# Pairing a minibinder with a DUF4262 domain

This site on a DUF4262 domain-containing protein from Bacteroidota posed a mixed chemical problem. A strand offered backbone hydrogen bonds, while the helices beside it interspersed aromatic side chains with charges of both signs. The 64-residue minibinder met this surface with three strands and a helix. All structures and effects on binding were computed, and none was tested experimentally.

Target: MREQHKQDYFQQVDQNIRNHGYHITFVLADESPSYCYSTGIFKSFNIPEIFISSLPKNLSFDLVDSYVQLFKNAESIPLETKIPNLTSRFPVYLIEVPTPNLMDYALSSVRFYGSEEYKYLQIVYPDTKGNFPNEVGYNYDQEIMGIFKK

Starting binder: RLREEAVVYIYEEEVPDDDGGGKRVRIIAAYDPDRNAYVVARSLDSNSSIEDALERLLRVFNSF

In silico complex, binder last:
């Protein structure tokens, strides 16, 4: 029964990737902060997958959808500048995340790709005062999985 | 979209822990058809942890 549930779960992931290009997983907080990640964006559009730490569910889904919409046909993705138009709420950065850093987090992608060939970016967002994690006074619990510049 | 028709999956996975070994966690997931997405709660392999994770998951779908 549990093995059948695992198979059915991943079949739905595969179906979403076939039908919609990608799948999104939101993991509720427990002793660790919540997080959200995509699976299939890399295969479908040849751009990196997305990871988000600690944002609410629907905002996280909207950010992933906006990332795909904005960049699926782009020639390049800006990695060292604020992106103002992923959401109207705040600007973000996209930072590279080494694939091994997310292997305990992005389990659907580990299973779907079967290798470490896929890539992730993390959406890094500011706190309520507009401070990013590298700035004095930053007060959110966003977990940074890659290298975020000062 | 109706909550009484939501499909819930329960399966086990091994993840590394801080002690350098692996631990077994249960993945409890419900599909959100409006977003083509899973919402997932992780729990330790025990009945009380599963019930707590299931309650957290259902609260998400029963709220706005």
């Amino acid at each position: 029964m549990r093995e059948q549930h695992k198979q059915d779960y991943f079949q739905q992931v595969d179906q979403n990737i076939r039908n919609h290009g990608y799948h999104i997983t939101f993991v509720l907080a427990d002793e660790s902060p919540s997080y959200c990640y995509s699976t299939g964006i890399f295969k479908s559009f040849n751009i990196p997958e997305i990871f988000i730490s600690s944002l609410p569910k629907n905002l996280s889904f909207d950010l992933v959808d906006s990332y795909v919409q904005l960049f699926k046909n782009a020639e390049s993705i800006p990695l060292e500048t604020k992106i103002p138009n992923l959401t109207s709420r705040f600007p973000v950065y996209l930072i590279e995340v080494p694939t091994p850093n997310l292997m305990d987090y992005a389990l659907s992608s580990v299973r779907f790709y079967g290798s470490e060939e896929y890539k992730y970016l993390q959406i890094v967002y500011p706190d309520t005062k507009g401070n990013f994690p590298n700035e004095v006074g930053y007060n959110y619990d966003q977990e940074i999985m890659g290298i975020f510049k000062k | 979209r109706l909550r009484e028709e939501a499909v819930v999956y329960i399966y086990e996975e091994e993840v590394p822990d801080d002690d350098g070994g692996g631990k077994r966690v249960r993945i409890i997931a419900a599909y959100d058809p409006d977003r083509n997405a899973y919402v997932v709660a992780r729990s330790l392999d025990s009945n009380s942890s599963i019930e707590d994770a299931l309650e957290r998951l259902l609260r998400v779908f029963n709220s706005f």

## Round 1: V40P

V40P appeared to impair predicted binding severely. In the binder's third strand, V40 had packed against target V27 and exchanged backbone hydrogen bonds with F26 and L28. The variant could not be placed reliably, probably because proline lacks the amide hydrogen needed for such pairing.

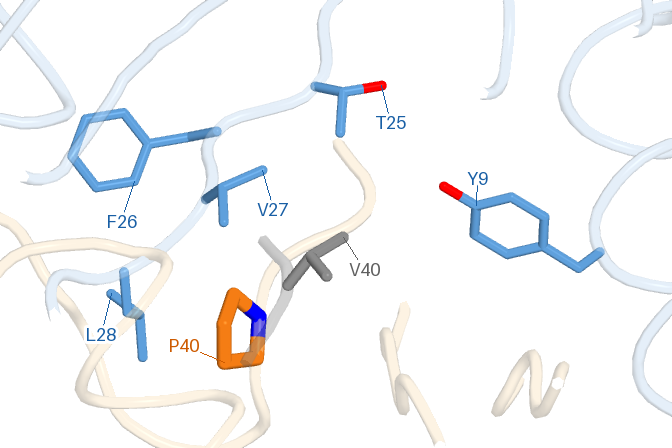
V40P laid onto the earlier design's pose, with the old side chain gray, the new one orange and target Y9, T25, F26, V27 and L28 blue. Dashes in these pictures mark polar contacts in a single prediction; the text counts only contacts that most of the models share.

## Round 2: E12R

The E12R variant was predicted to perform worse than the working design. E12, in the binder's first strand, had formed a salt bridge with target R2. Reversing the charge presumably turned attraction into repulsion, and no dependable binding mode emerged.

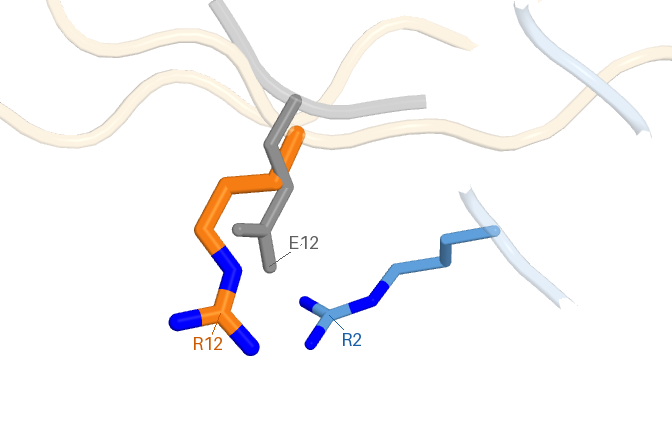
E12R with target R2.

## Round 3: Y9L/R26W

The Y9L/R26W variant's computed affinity was maintained. Leucine kept the first strand's packing against target H5, D8 and Y9, while second-strand W26 lay against target R2, replacing an encounter between like charges. Binder Y38 lost a hydrogen bond, so gains and losses may have cancelled.

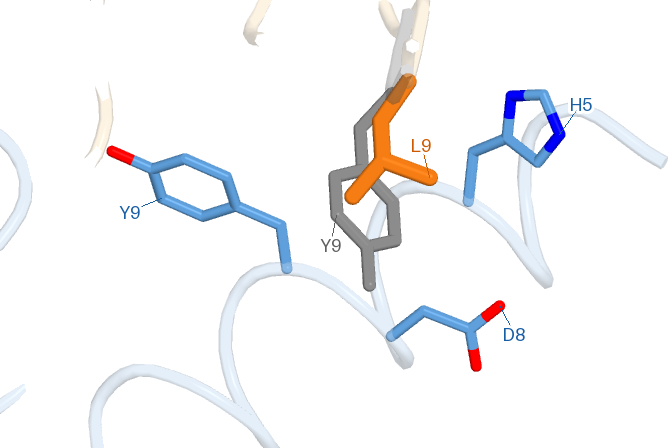
Y9L with target H5, D8 and Y9.

## Round 4: I10L

With I10L, predicted binding stayed flat. Both isomers made the same hydrogen bond to target H5 through the binder's backbone, which need not depend on side-chain branching. A new salt bridge between binder R42 and target D30 brought no net benefit.

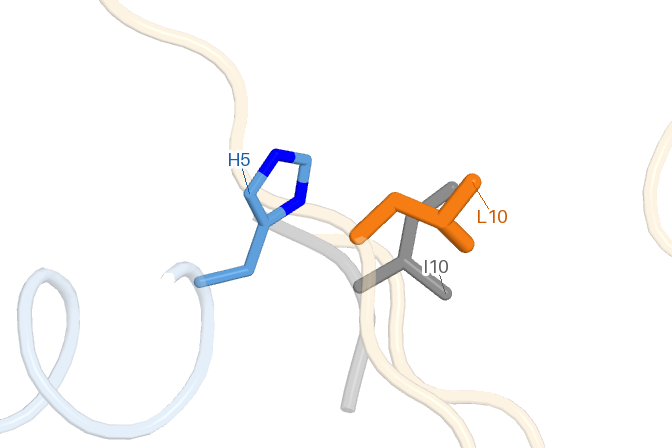
I10L with target H5.

## Round 5: E13R

Relative to the working design, E13R probably bound far worse in the model. The first-strand glutamate had paired with target K6, and arginine left the binding mode uncertain. As at position 12, a positive charge seemed ill suited to this basic stretch of target helix.

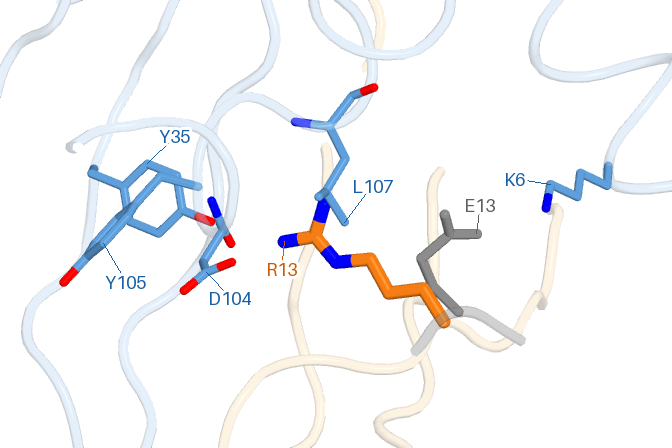
E13R laid onto the earlier design's pose, with target K6, Y35, D104, Y105 and L107.

## Round 6: E13I/V40W

It seemed that E13I/V40W left predicted affinity much lower. Isoleucine could not form the salt bridge to target K6, and tryptophan may have crowded the strand pairing near target V27. Either could have explained the lack of a reliable pose.

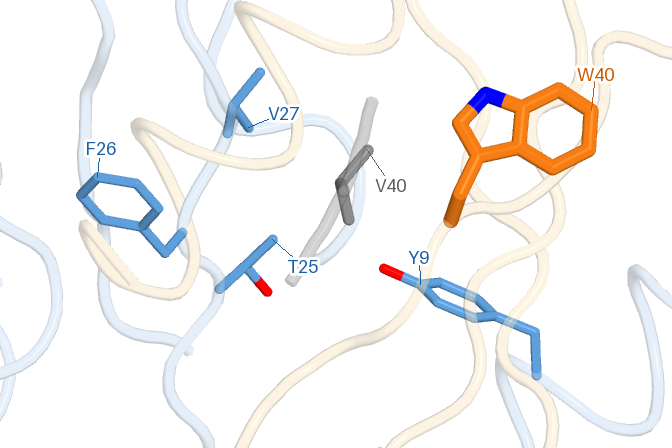
V40W laid onto the earlier design's pose, with target Y9, T25, F26 and V27.

## Round 7: V39W

V39W appeared to weaken modelled binding greatly. The third-strand valine had rested against target L28 and K57, whereas the variant found no convincing placement. The indole was probably too large for that space.

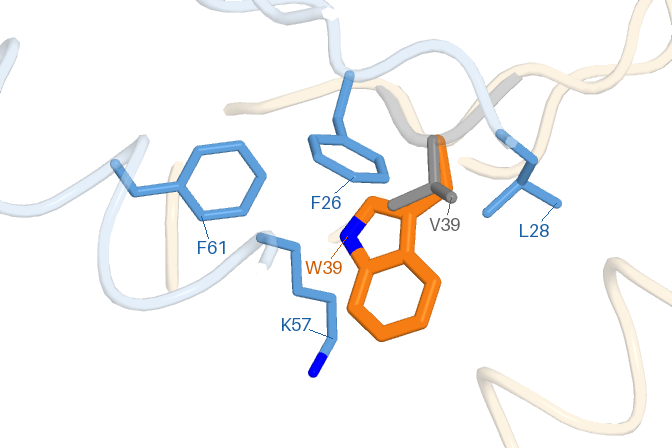
V39W with target F26, L28, K57 and F61.

## Round 8: Y9D

The Y9D variant performed on par with the working design in the predictions. Aspartate only grazed target H5, giving up the tyrosine's packing against H5, D8 and Y9, and binder Y38 again lost its side-chain hydrogen bond. These contacts were apparently dispensable.

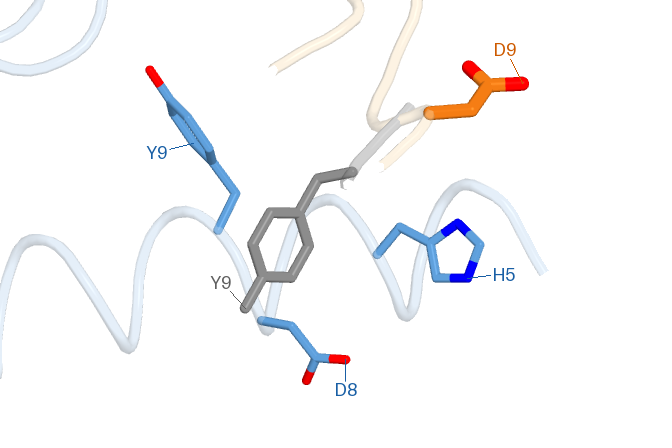
Y9D with target H5, D8 and Y9.

## Round 9: R56E

The R56E variant's predicted affinity increased. In the binder's helix, arginine had donated a hydrogen bond to the backbone of target A29, whereas glutamate merely brushed L28. Elsewhere, binder N36 gained backbone pairing with target I24, Y31 bonded to Q12, and S63 to K57, although binder D32 lost its salt bridge to K57. The benefit may therefore have come from a reseating of the interface. R56E was carried forward into the working design.

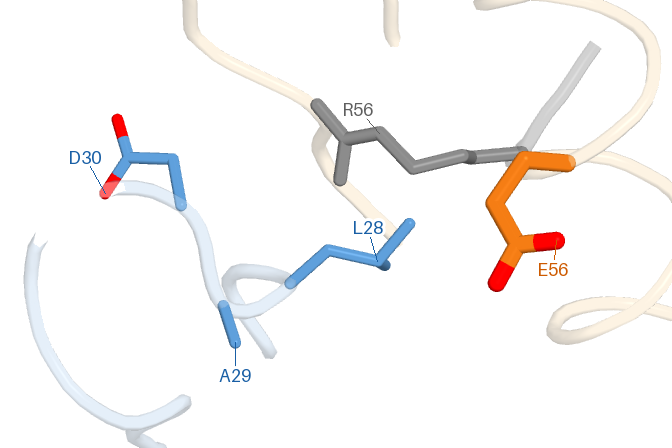
R56E with target L28, A29 and D30.

## Round 10: Y11V/L57K

When Y11V/L57K was applied, expected binding fell sharply. In the first strand, valine still met target K6 and Y9 but no longer reached R2. In the helix, lysine gave up leucine's contact with target L28, and binder S63 lost its hydrogen bond. Reduced packing at either position could have been responsible.

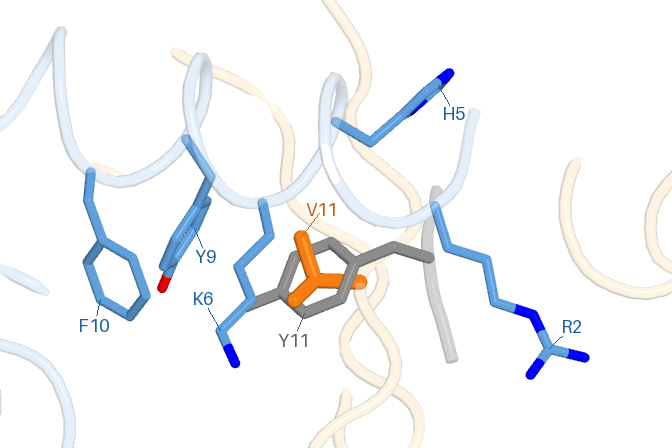
Y11V with target R2, H5, K6, Y9 and F10.

## Round 11: Y11F/P16I

Relative to the working design, Y11F/P16I was predicted to bind better. Phenylalanine kept an aromatic ring against target K6 and Y9 and exchanged contact with R2 for H5. Isoleucine barely reached target D104, but neighbouring binder V15 now packed against D104 and L107. Removing proline may have let the first strand settle there, though neither replacement was tested alone. Both joined the working design.

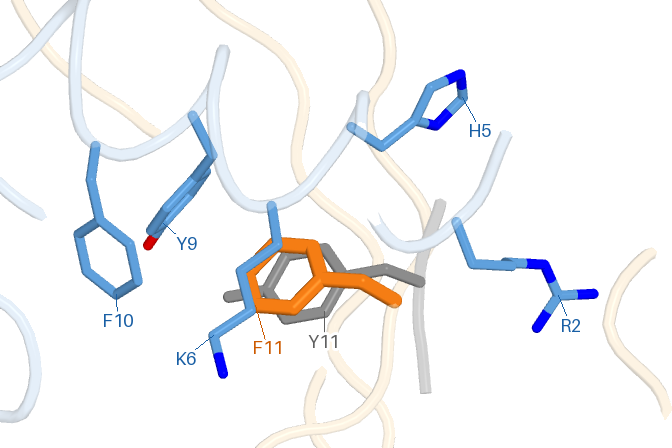
Y11F with target R2, H5, K6, Y9 and F10.

## Round 12: I27W/Y38S

I27W/Y38S seemed to leave computed affinity far lower. Third-strand Y38 had covered target Y9, Q12, V13, H23 and T25. Serine preserved the backbone pairing and hydrogen-bonded to Y9 and H23, but packed only against Y9. In the second strand, tryptophan met target L107 where isoleucine had met Y9, and binder V15 lost its packing. The new polar contacts apparently could not offset the vacated space, the added bulk, or both.

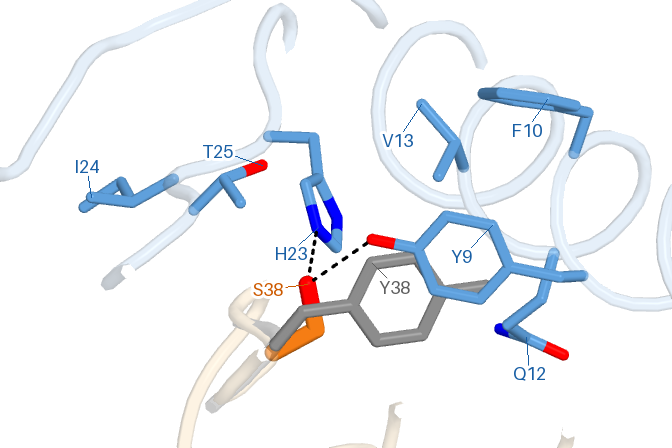
Y38S with target Y9, F10, Q12, V13, H23, I24 and T25.

## Round 13: Y9Q/I10D

Y9Q/I10D appeared to impair predicted binding. Glutamine retained contact with target H5 and Y9 but lost D8, while aspartate traded packing against target R2 for a salt bridge. Binder I27 and Y31 each lost a packing contact, and R26 again approached the like charge of R2. Since position 9 had tolerated aspartate, I10D was a plausible cause, though it was not isolated.

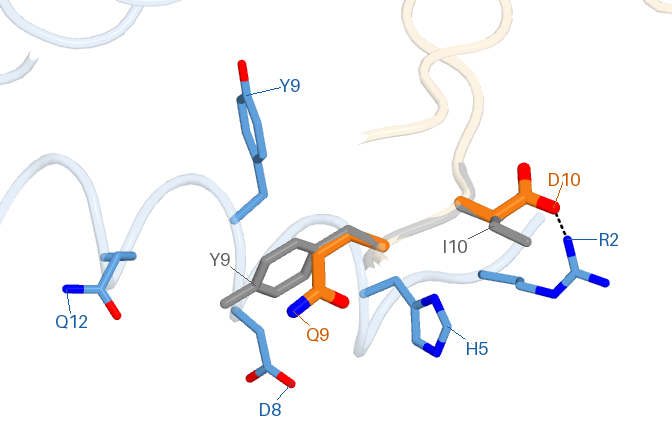
Y9Q/I10D with target R2, H5, D8, Y9 and Q12.

## Round 14: Y38I/R42I

The Y38I/R42I variant was expected to perform about as well as the working design. I38 kept the backbone pairing and packed against target Y9, Q12 and H23. Farther along the strand, I42 still touched target V27 but lost arginine's hydrogen bonds to Y35 and D104. New packing by binder V40 and L57 may have compensated. The result suggested that an aliphatic side chain could serve at position 38.

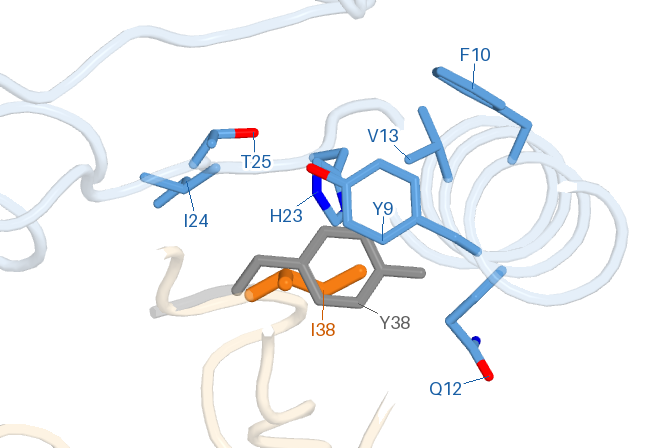
Y38I with target Y9, F10, Q12, V13, H23, I24 and T25.

## Round 15: V40S

The V40S variant's modelled affinity held steady. Serine gave up packing against target T25 and V27 but kept the backbone bonds to F26 and L28, adding a side-chain bond to the backbone of F26. Set beside the proline result, this implied that strand pairing mattered more here than hydrophobicity.

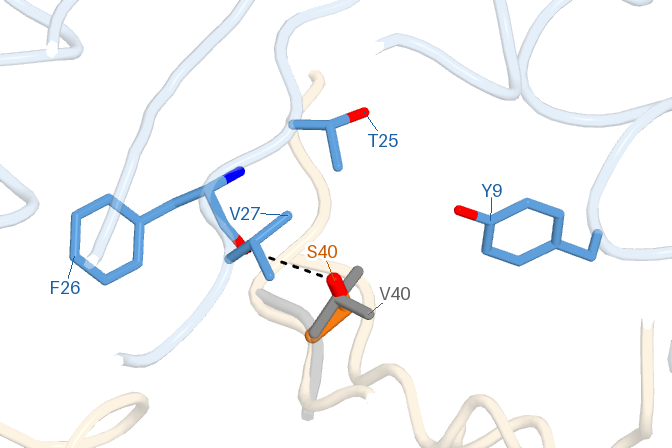
V40S with target Y9, T25, F26 and V27.

## Round 16: V8R

With V8R, predicted binding went down. The first-strand valine had only skimmed target H5, and arginine made similarly faint contact with H5 and Q12. Binder Y31 lost packing against target H23 while the binder's helix gained some, so the contacts offered no clear explanation.

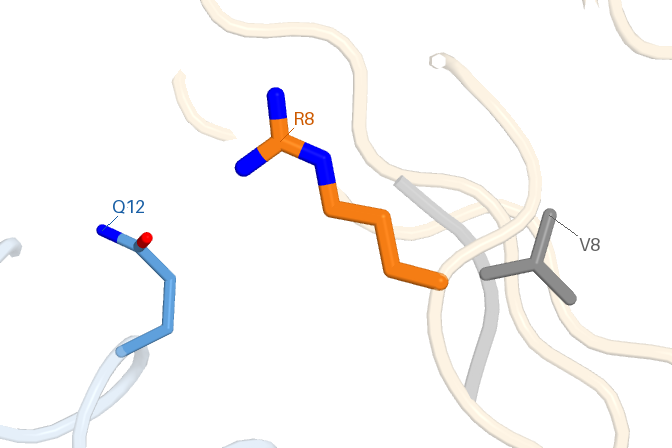
V8R with target Q12.

## Round 17: F11D/E13Y

Relative to the working design, F11D/E13Y probably bound much worse in the model. Aspartate lost the ring's packing against target H5, K6 and Y9 and scarcely reached R2. Tyrosine abandoned the salt bridge to K6 and found no lasting partner. Binder Y9 also lost its contacts, suggesting that the first strand had shifted without these two anchors.

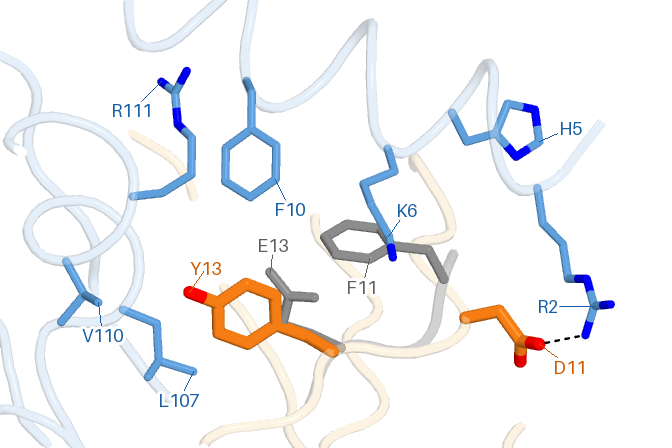
F11D/E13Y with target R2, H5, K6, F10, L107, V110 and R111.

## Round 18: Y9W

It seemed that Y9W left predicted affinity lower. Tryptophan touched the same target residues as tyrosine, H5, D8 and Y9, and the only loss was binder Y31's packing against target H23. The contacts explained little, though the larger ring may have been harder to accommodate.

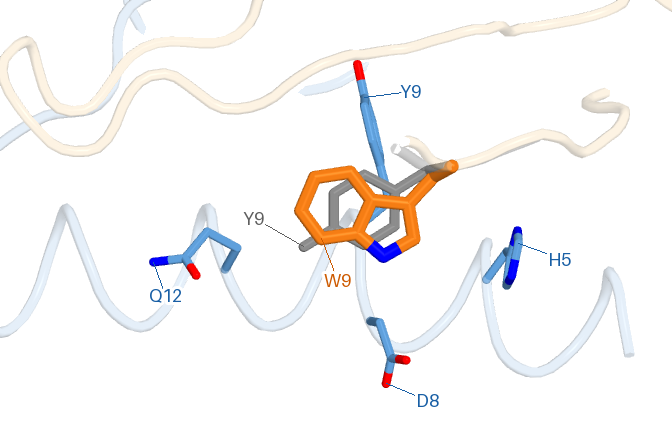
Y9W with target H5, D8, Y9 and Q12.

## What the predictions favored

The best design carried Y11F/P16I/R56E. It had a confidently modelled interface and was predicted to bind far better than the starting binder.

Final binder: RLREEAVVYIFEEEVIDDDGGGKRVRIIAAYDPDRNAYVVARSLDSNSSIEDALEELLRVFNSF

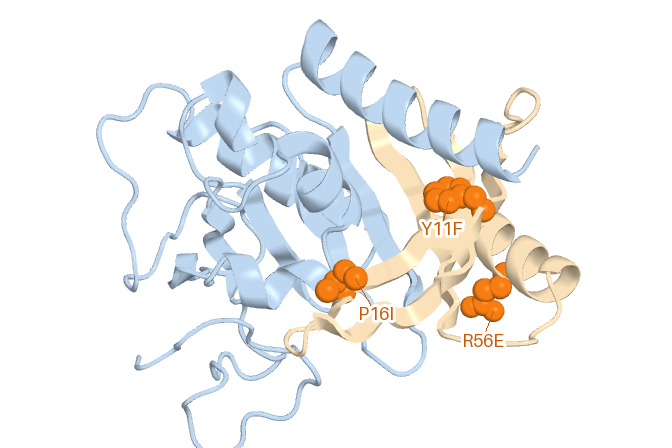
The final complex, with the target pale blue, the binder pale orange and the side chains that differ from the start shown as orange spheres.

The predictions favored an unbroken third strand, with binder positions 36, 38 and 40 pairing with the backbone of target I24, F26 and L28. Position 38 suited a substantial hydrophobic side chain, tyrosine or apparently isoleucine. Compact residues suited the next two positions: valine at 39, and valine or serine at 40. Binder R35 bridged to target D62 and D65 in the final model, but its importance was untested.

Along the first strand, the models favored glutamates at binder positions 12 and 13, near target R2 and K6, and an aromatic ring at 11 against target K6 and Y9. Isoleucine or leucine served at 10, and isoleucine at 16 accompanied extra packing by V15. Position 9 accepted aspartate and, in a paired replacement, leucine. In the helix, glutamate was preferred to arginine at 56.

The predictions argued against proline at binder position 40, tryptophan at 9 or 39, and arginine at 8, 12 or 13. Serine at 38, valine or aspartate at 11, and lysine at 57 also warranted caution, although each was tried only alongside another replacement.